The target was a VOC domain-containing protein from Paenibacillus, and the sequence used here may be just one domain of it. The site was a patch of strands and their neighbouring loops, and the starting binder was a helical miniprotein of 65 residues.

This was the target sequence: MMNEKEATLIKPELGGYFLYVRDLKKAIQMYCSLFEFPVKEEEVLFGHLYFMPNGIIIDSNDMEGRPIPEWLPVSLKLSTTDINTAFNYVQELGFNIVYGIDRSPIVSWFLFKDPDGNTLMMCEDHK

And this was the starting binder: DSELLKKANISLPELTDRFLSEHAAAVLANGGKQSKEQRREFKLNFAKKIFGDDYKDAYEEFFPN

A model of the two together, with the target as the first chain:
Amino acid sequence: MMNEKEATLIKPELGGYFLYVRDLKKAIQMYCSLFEFPVKEEEVLFGHLYFMPNGIIIDSNDMEGRPIPEWLPVSLKLSTTDINTAFNYVQELGFNIVYGIDRSPIVSWFLFKDPDGNTLMMCEDHK
Amino acid sequence: DSELLKKANISLPELTDRFLSEHAAAVLANGGKQSKEQRREFKLNFAKKIFGDDYKDAYEEFFPN
């Protein structure tokens, strides 16, 4: 924030987003690579928390023994400047494509998921 | 600006995000698959919902096959 606003009861900025995973080390590697962040293993807290610079909190707490869902709604919408490169990149990182690139004049997008069933959307806005 | 967007009282970002939300849900409900005909049908029905009688023009402008 460049300017401080008056305090409100509930701040409008998100404090973070919990992304629940089963294999913490694997998820850290996948998501740090996805966003091109360096992996800093010393920043794992309490054996189950990892804070990425973009506000995503990778968390393995209470995930052991939970079945992997077959289908979840989209939980995160990501942006790219090149949908074709992003499509190949997420597959190289170990994400699975759920729905291949859908192209239109206003937006191109695809759906993919991580090993824990978290479903993500990648978008390239053409405006 | 598109005359269709003005008439429907919706911005392009709003249209885009609504389209993405509803289209992704339809694809996921169908196991991550959508045939060309299913895609066309979804887009036409979506355009009818947003643009009413102008749906054919909206389909051609925003969602052509």

The strands offered the nonpolar surfaces of Y99, V107, W109, L111, M121 and C123, along with the charges of K77, D102 and D125. The loops added W71, P73, P105 and I106. The binder laid its second helix across this surface, with further contacts from its third helix and its tail.

Every structure here was computed, and every change in binding is a model's prediction for the interface, with nothing measured. Each mutant was built from the best design so far, which I'll call the parent. Mutations were always in the binder, and the residues they touched belong to the target.

We begin with L12D and L28A, made together in the second helix. L12 had rested on I106 and K127, while L28 lay against W71, P73, L111 and T119 and hydrogen-bonded to the W71 backbone. For this mutant, the interface was predicted to bind worse. The model could not place the binder reliably. Both mutations removed nonpolar surface, but this pair alone could not tell us which mattered.

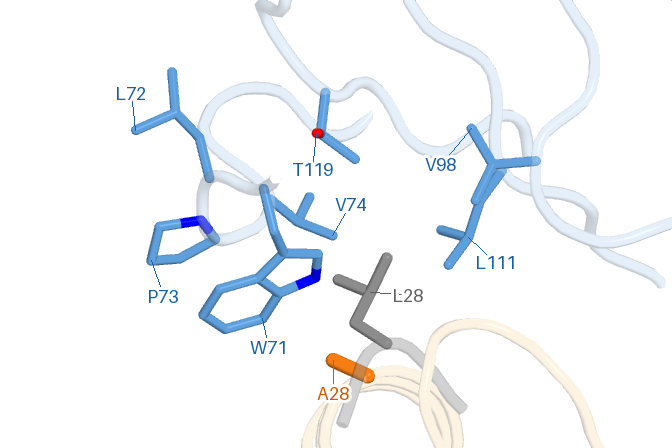
L28A near W71, P73, L111 and T119, with the old side chain in gray, the new one in orange and the target's residues in blue. Dashes in these pictures mark polar contacts in a single prediction; the text follows the consensus of the predictions, so the two can differ.

Next came L28A alone, shortening the leucine that sat among W71, P73, L111 and T119. Once it was in the sequence, predicted affinity was lower, and again there was no trustworthy pose. So this mutation was enough to hurt without L12D. Alanine probably could not reach across the hydrophobic patch that leucine had covered.

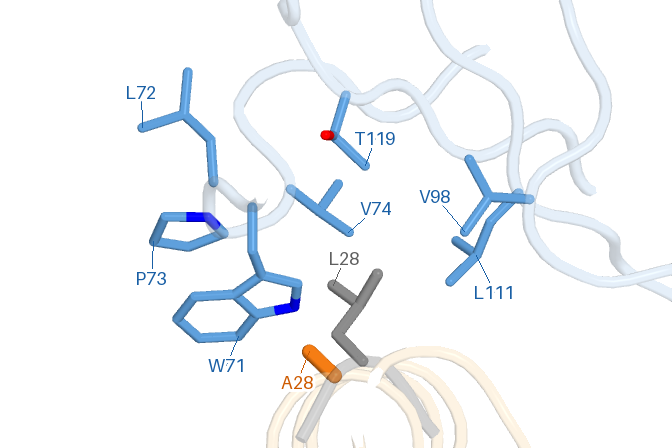
L28A laid onto the parent's pose, with the target's W71, P73, L111 and T119 around it.

A24V enlarged a small residue, one turn back along the helix, that had sat against W109 and L111. Built from the parent, this mutant was the weaker binder in the prediction. Its placement was uncertain, so I can only suggest a reason: the helix may lie too close to the strands here to admit a branched side chain.

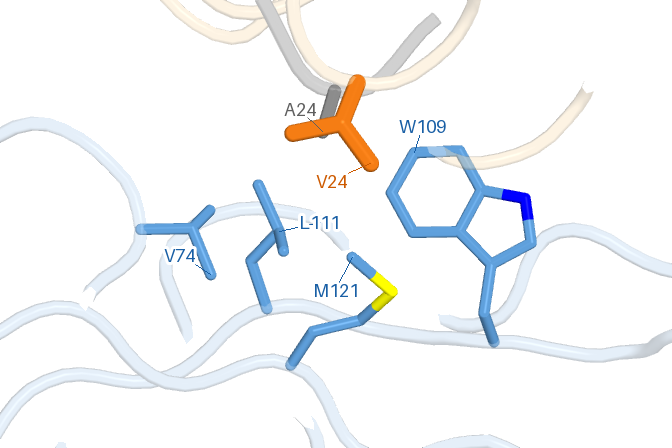
A24V beside the target's V74, W109, L111 and M121.

N65D changed the binder's C-terminal residue, which had no steady contact with the target. Its computed affinity, set against the parent's, was higher. The aspartate made no lasting contact either, so the contacts do not explain the gain. N65D was carried forward into the new parent.

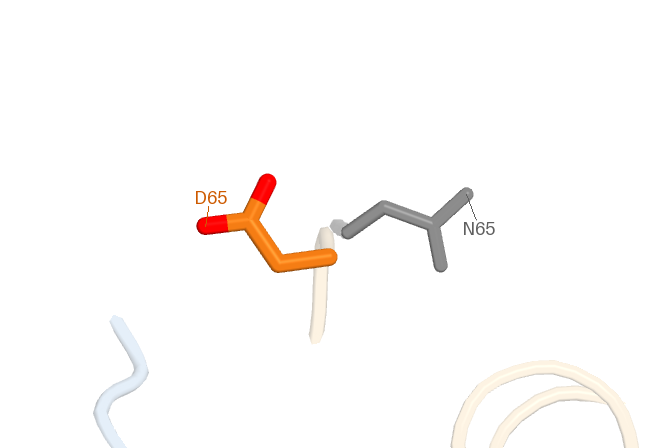
N65D, with no target residue close enough to be drawn.

H23W and L28V then came as a pair in the second helix. H23 had leaned on W109, and L28 on the patch around W71 and L111. The resulting interface was expected to bind worse, and no dependable pose emerged. A shorter residue at 28 would fit what we saw with alanine, but the bulky tryptophan could also have been responsible.

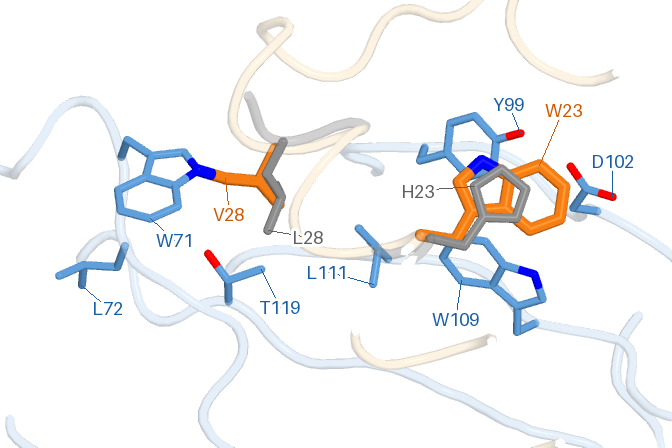
H23W and L28V, with target residues including W71, Y99, W109 and L111.

L20Y went to the middle of that helix, where leucine touched V107, W109, M121 and C123. With tyrosine there, modelled affinity fell. The binder had no convincing placement. A large, rigid ring with a polar hydroxyl was plausibly too much for this nonpolar spot.

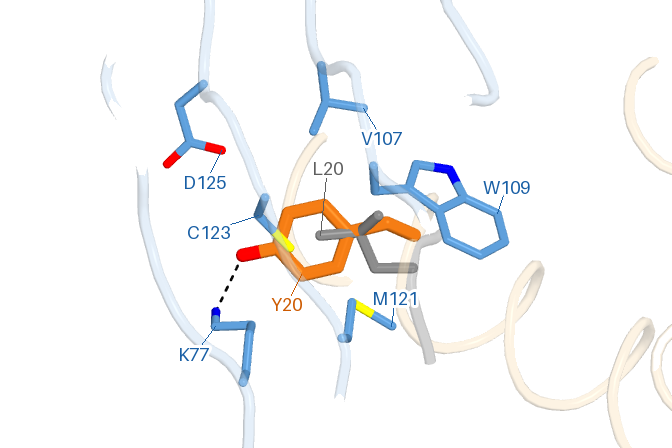
L20Y among the target's V107, W109, M121 and C123.

V27M replaced a valine that lay against Y99. Of mutant and parent, the mutant was predicted to be the weaker binder. The model was unsure where it sat, leaving no new contacts to read. Methionine is also hydrophobic, so perhaps its length and flexibility suited the space less well than compact valine.

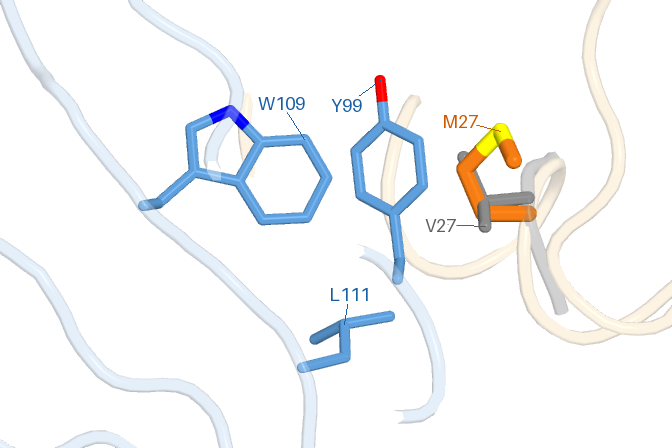
V27M near the target's Y99, W109 and L111.

F19W enlarged an aromatic residue in the second helix that had rested on V107. Predicted affinity was similar to the parent's. The tryptophan only grazed D102, V107 and W109. Elsewhere, the binder's R39 gained a hydrogen bond to the R103 backbone, and its L28 lost the one to W71. The larger ring apparently found little to grip, and the parent stayed.

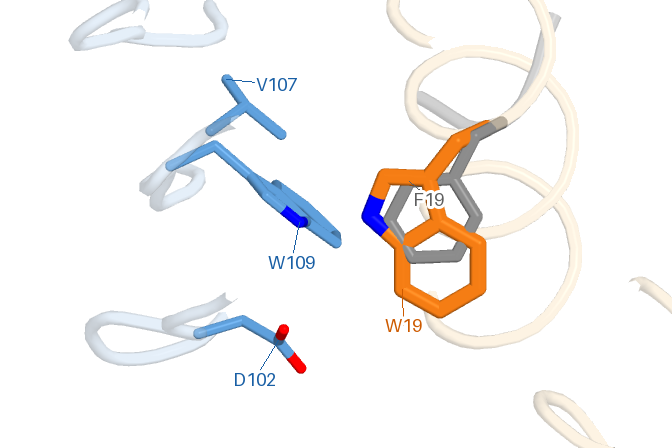
F19W alongside the target's D102, V107 and W109.

L20V trimmed the leucine that met V107, W109, M121 and C123. This interface was modelled to bind about as well as before. Valine lost C123 but kept the others, and the binder's L15 came to rest on I106. Taken with tyrosine, this suggested that position 20 tolerated a smaller aliphatic residue more readily than a larger aromatic one. Leucine was retained.

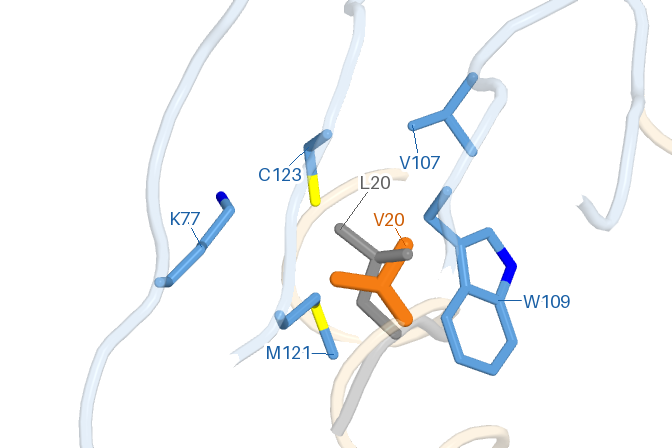
L20V facing the target's V107, W109, M121 and C123.

H23N swapped the histidine lying on W109 for a small amide. With that mutation in place, expected affinity was essentially unchanged. Asparagine still touched W109, while the binder's Q34 settled against Y99 and its R39 against D102, with a hydrogen bond to the R103 backbone. A ring seemed unnecessary at 23, but the mutation was not kept.

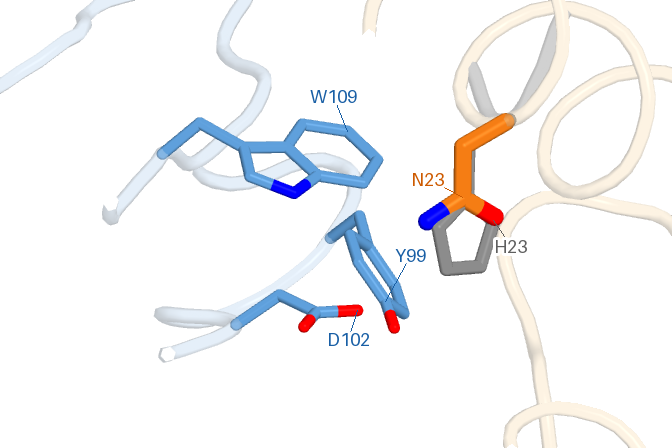
H23N with the target's Y99, D102 and W109.

K43R took us to the third helix, where lysine formed a salt bridge with D102. This mutant was predicted to be a far stronger binder than its parent. Arginine kept the salt bridge and added a hydrogen bond to the backbone of R103. Its broad guanidinium group can donate hydrogen bonds in several directions, which probably let it serve both partners at once. K43R joined N65D in the parent.

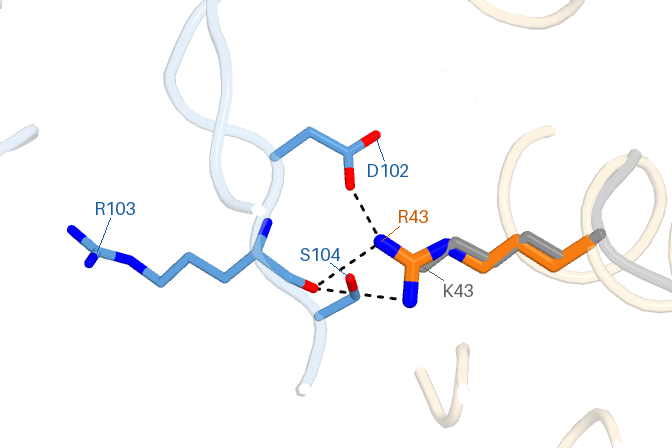
K43R next to the target's D102, R103 and S104.

T16R and I50Y arrived together. T16, in the second helix, had touched V107, whereas I50, in the third, had no steady target contact. Computed affinity was higher than the parent's. R16 lay along I106, V107 and D125, formed a salt bridge with D125 and hydrogen-bonded to the H126 backbone. The binder's L15 also met I106, while Y50 made no consistent contact. The contacts pointed toward arginine, though this pair could not separate the two effects. Both mutations were carried forward.

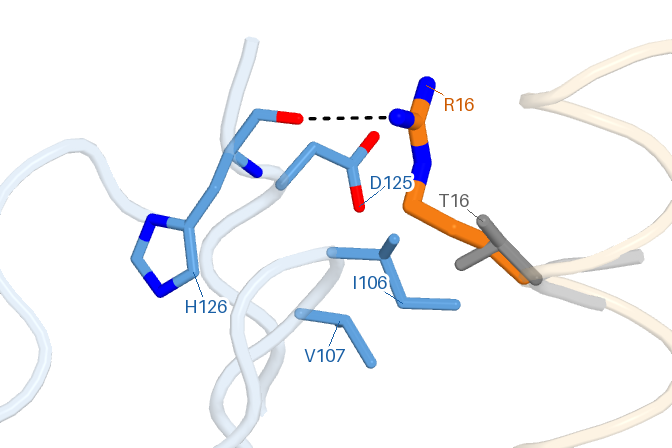
T16R with the target's I106, V107, D125 and H126.

R16L then replaced that arginine, which had been engaging I106, V107, D125 and the H126 backbone. The interface was predicted to bind far worse. Leucine kept the nonpolar contacts with I106 and V107, but the salt bridge and hydrogen bond were gone, as was the contact between the binder's L15 and I106. With Y50 unchanged, this was evidence that arginine itself mattered, most likely through its charged tip.

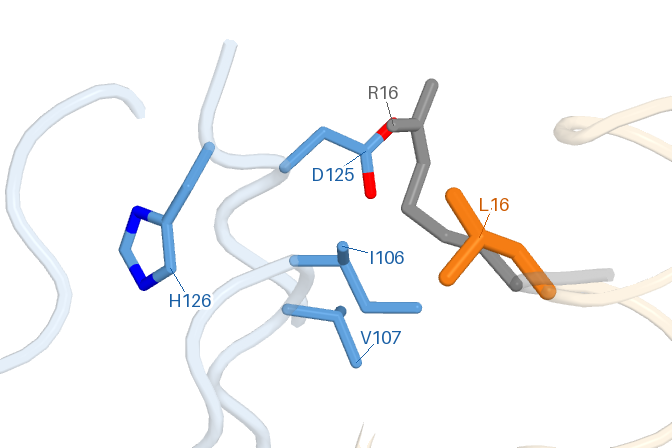
R16L near the target's I106, V107, D125 and H126.

R43L put a hydrocarbon side chain where arginine had bound D102 and the R103 backbone. Once it was in, modelled affinity dropped. Leucine had no stable contact with the target, and the binder's R39 took over both interactions. That may have softened the loss, but an arginine reaching from 39 was apparently not a full substitute for one at 43.

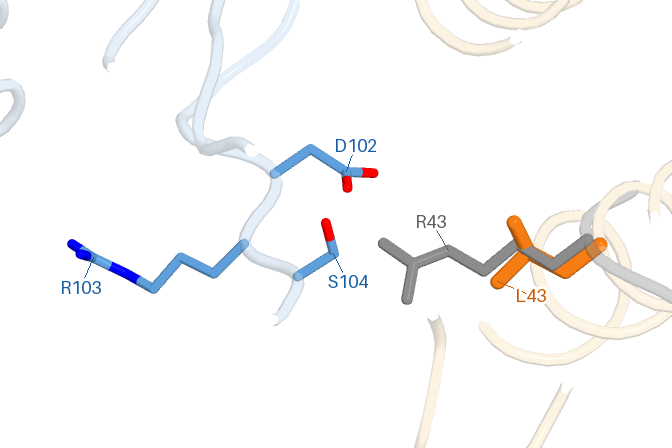
R43L beside the target's D102, R103 and S104.

D17E and F63Y were both conservative mutations. D17, in the second helix, had formed a salt bridge with K77, and F63, in the tail, only brushed S104, P105 and I106 in this parent. The mutant came out as a much weaker binder in the prediction. Yet E17 still paired with K77, and Y63 lay against I106. These contacts do not account for so large a loss, and neither mutation was tried alone.

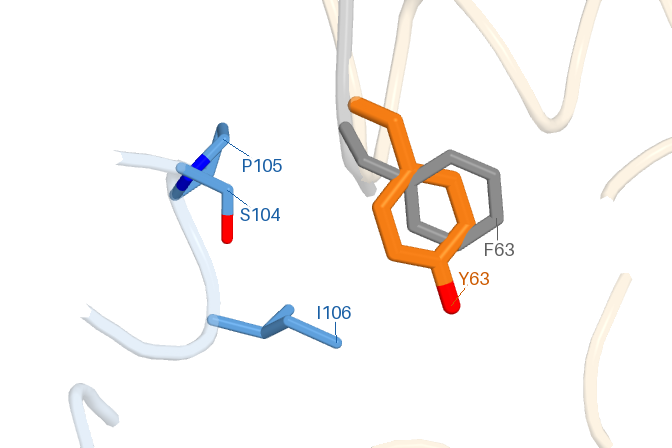
F63Y by the target's S104, P105 and I106.

R16H returned to the arginine that lay on I106 and V107 and bonded to D125 and the H126 backbone. Expected affinity was far below the parent's. Histidine touched I106 and D125 and hydrogen-bonded to the I106 backbone, and the binder's Q34 settled on Y99. But the salt bridge and the bond to H126 were lost. Histidine is shorter and mostly uncharged at neutral pH, so, like leucine, it probably lacked the reach and charge this spot favoured.

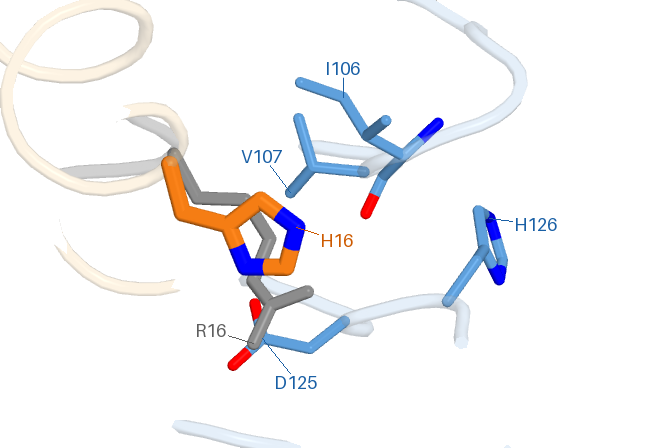
R16H among the target's I106, V107, D125 and H126.

V27S put a small polar residue in place of the valine resting on Y99. For this mutant, the interface was computed to bind far worse. Serine still touched Y99, so the contacts alone say little, though it offers much less nonpolar surface to an aromatic ring. Together with methionine, this suggested that position 27 needed both hydrophobic character and a compact shape.

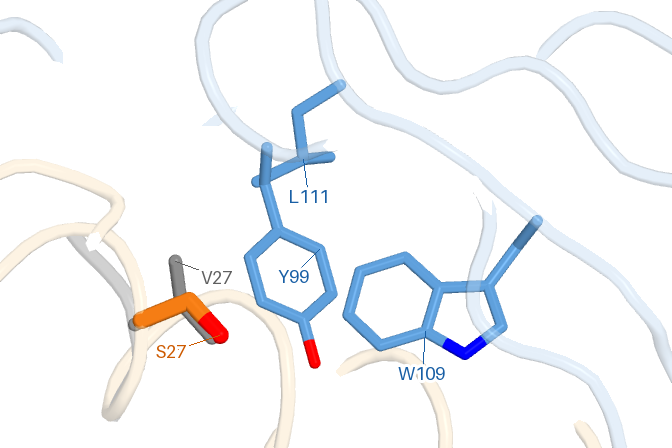
V27S with the target's Y99, W109 and L111.

The best design overall therefore carried T16R, K43R, I50Y and N65D. It was predicted to bind far better than the starting design, and its interface was modelled with confidence.

This was its sequence: DSELLKKANISLPELRDRFLSEHAAAVLANGGKQSKEQRREFRLNFAKKYFGDDYKDAYEEFFPD

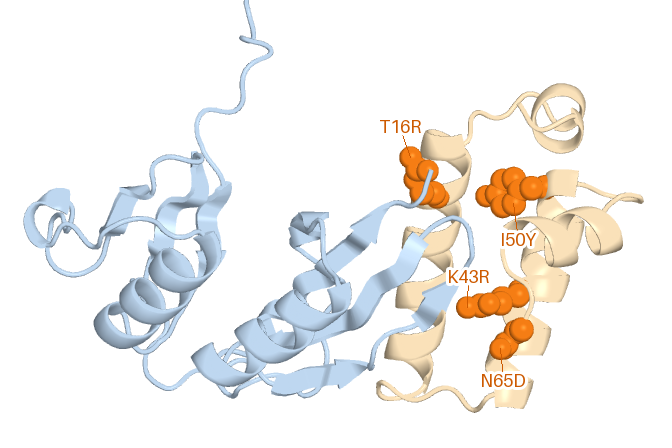
The whole final complex, with the target in pale blue, the binder in pale orange and the side chains that differ from the start as orange spheres.

So what did this target want from a binder? The predictions favoured a closely fitted nonpolar face on the second helix: leucine or valine at 20 over V107, W109 and M121, alanine at 24 against W109 and L111, valine at 27 on Y99, and leucine at 28 by W71 and P73. Positions 19 and 23 were more forgiving, accepting tryptophan and asparagine respectively.

Around that face, they favoured arginine at 16 for D125 and at 43 for D102, each pairing with an acid while also bonding to the target's backbone. The binder's D17 paired with K77, its Q34 bonded to Y99, and its L12, L15, F62 and P64 covered P105 and I106, though none of these was tested alone. D65 helped for reasons the contacts did not show, and the contribution of Y50 remained unknown.

The predictions argued against adding bulk at 20 or 24, shortening 28, putting a long or polar residue at 27, and making D17E and F63Y together. They also argued against giving up either arginine for an uncharged side chain.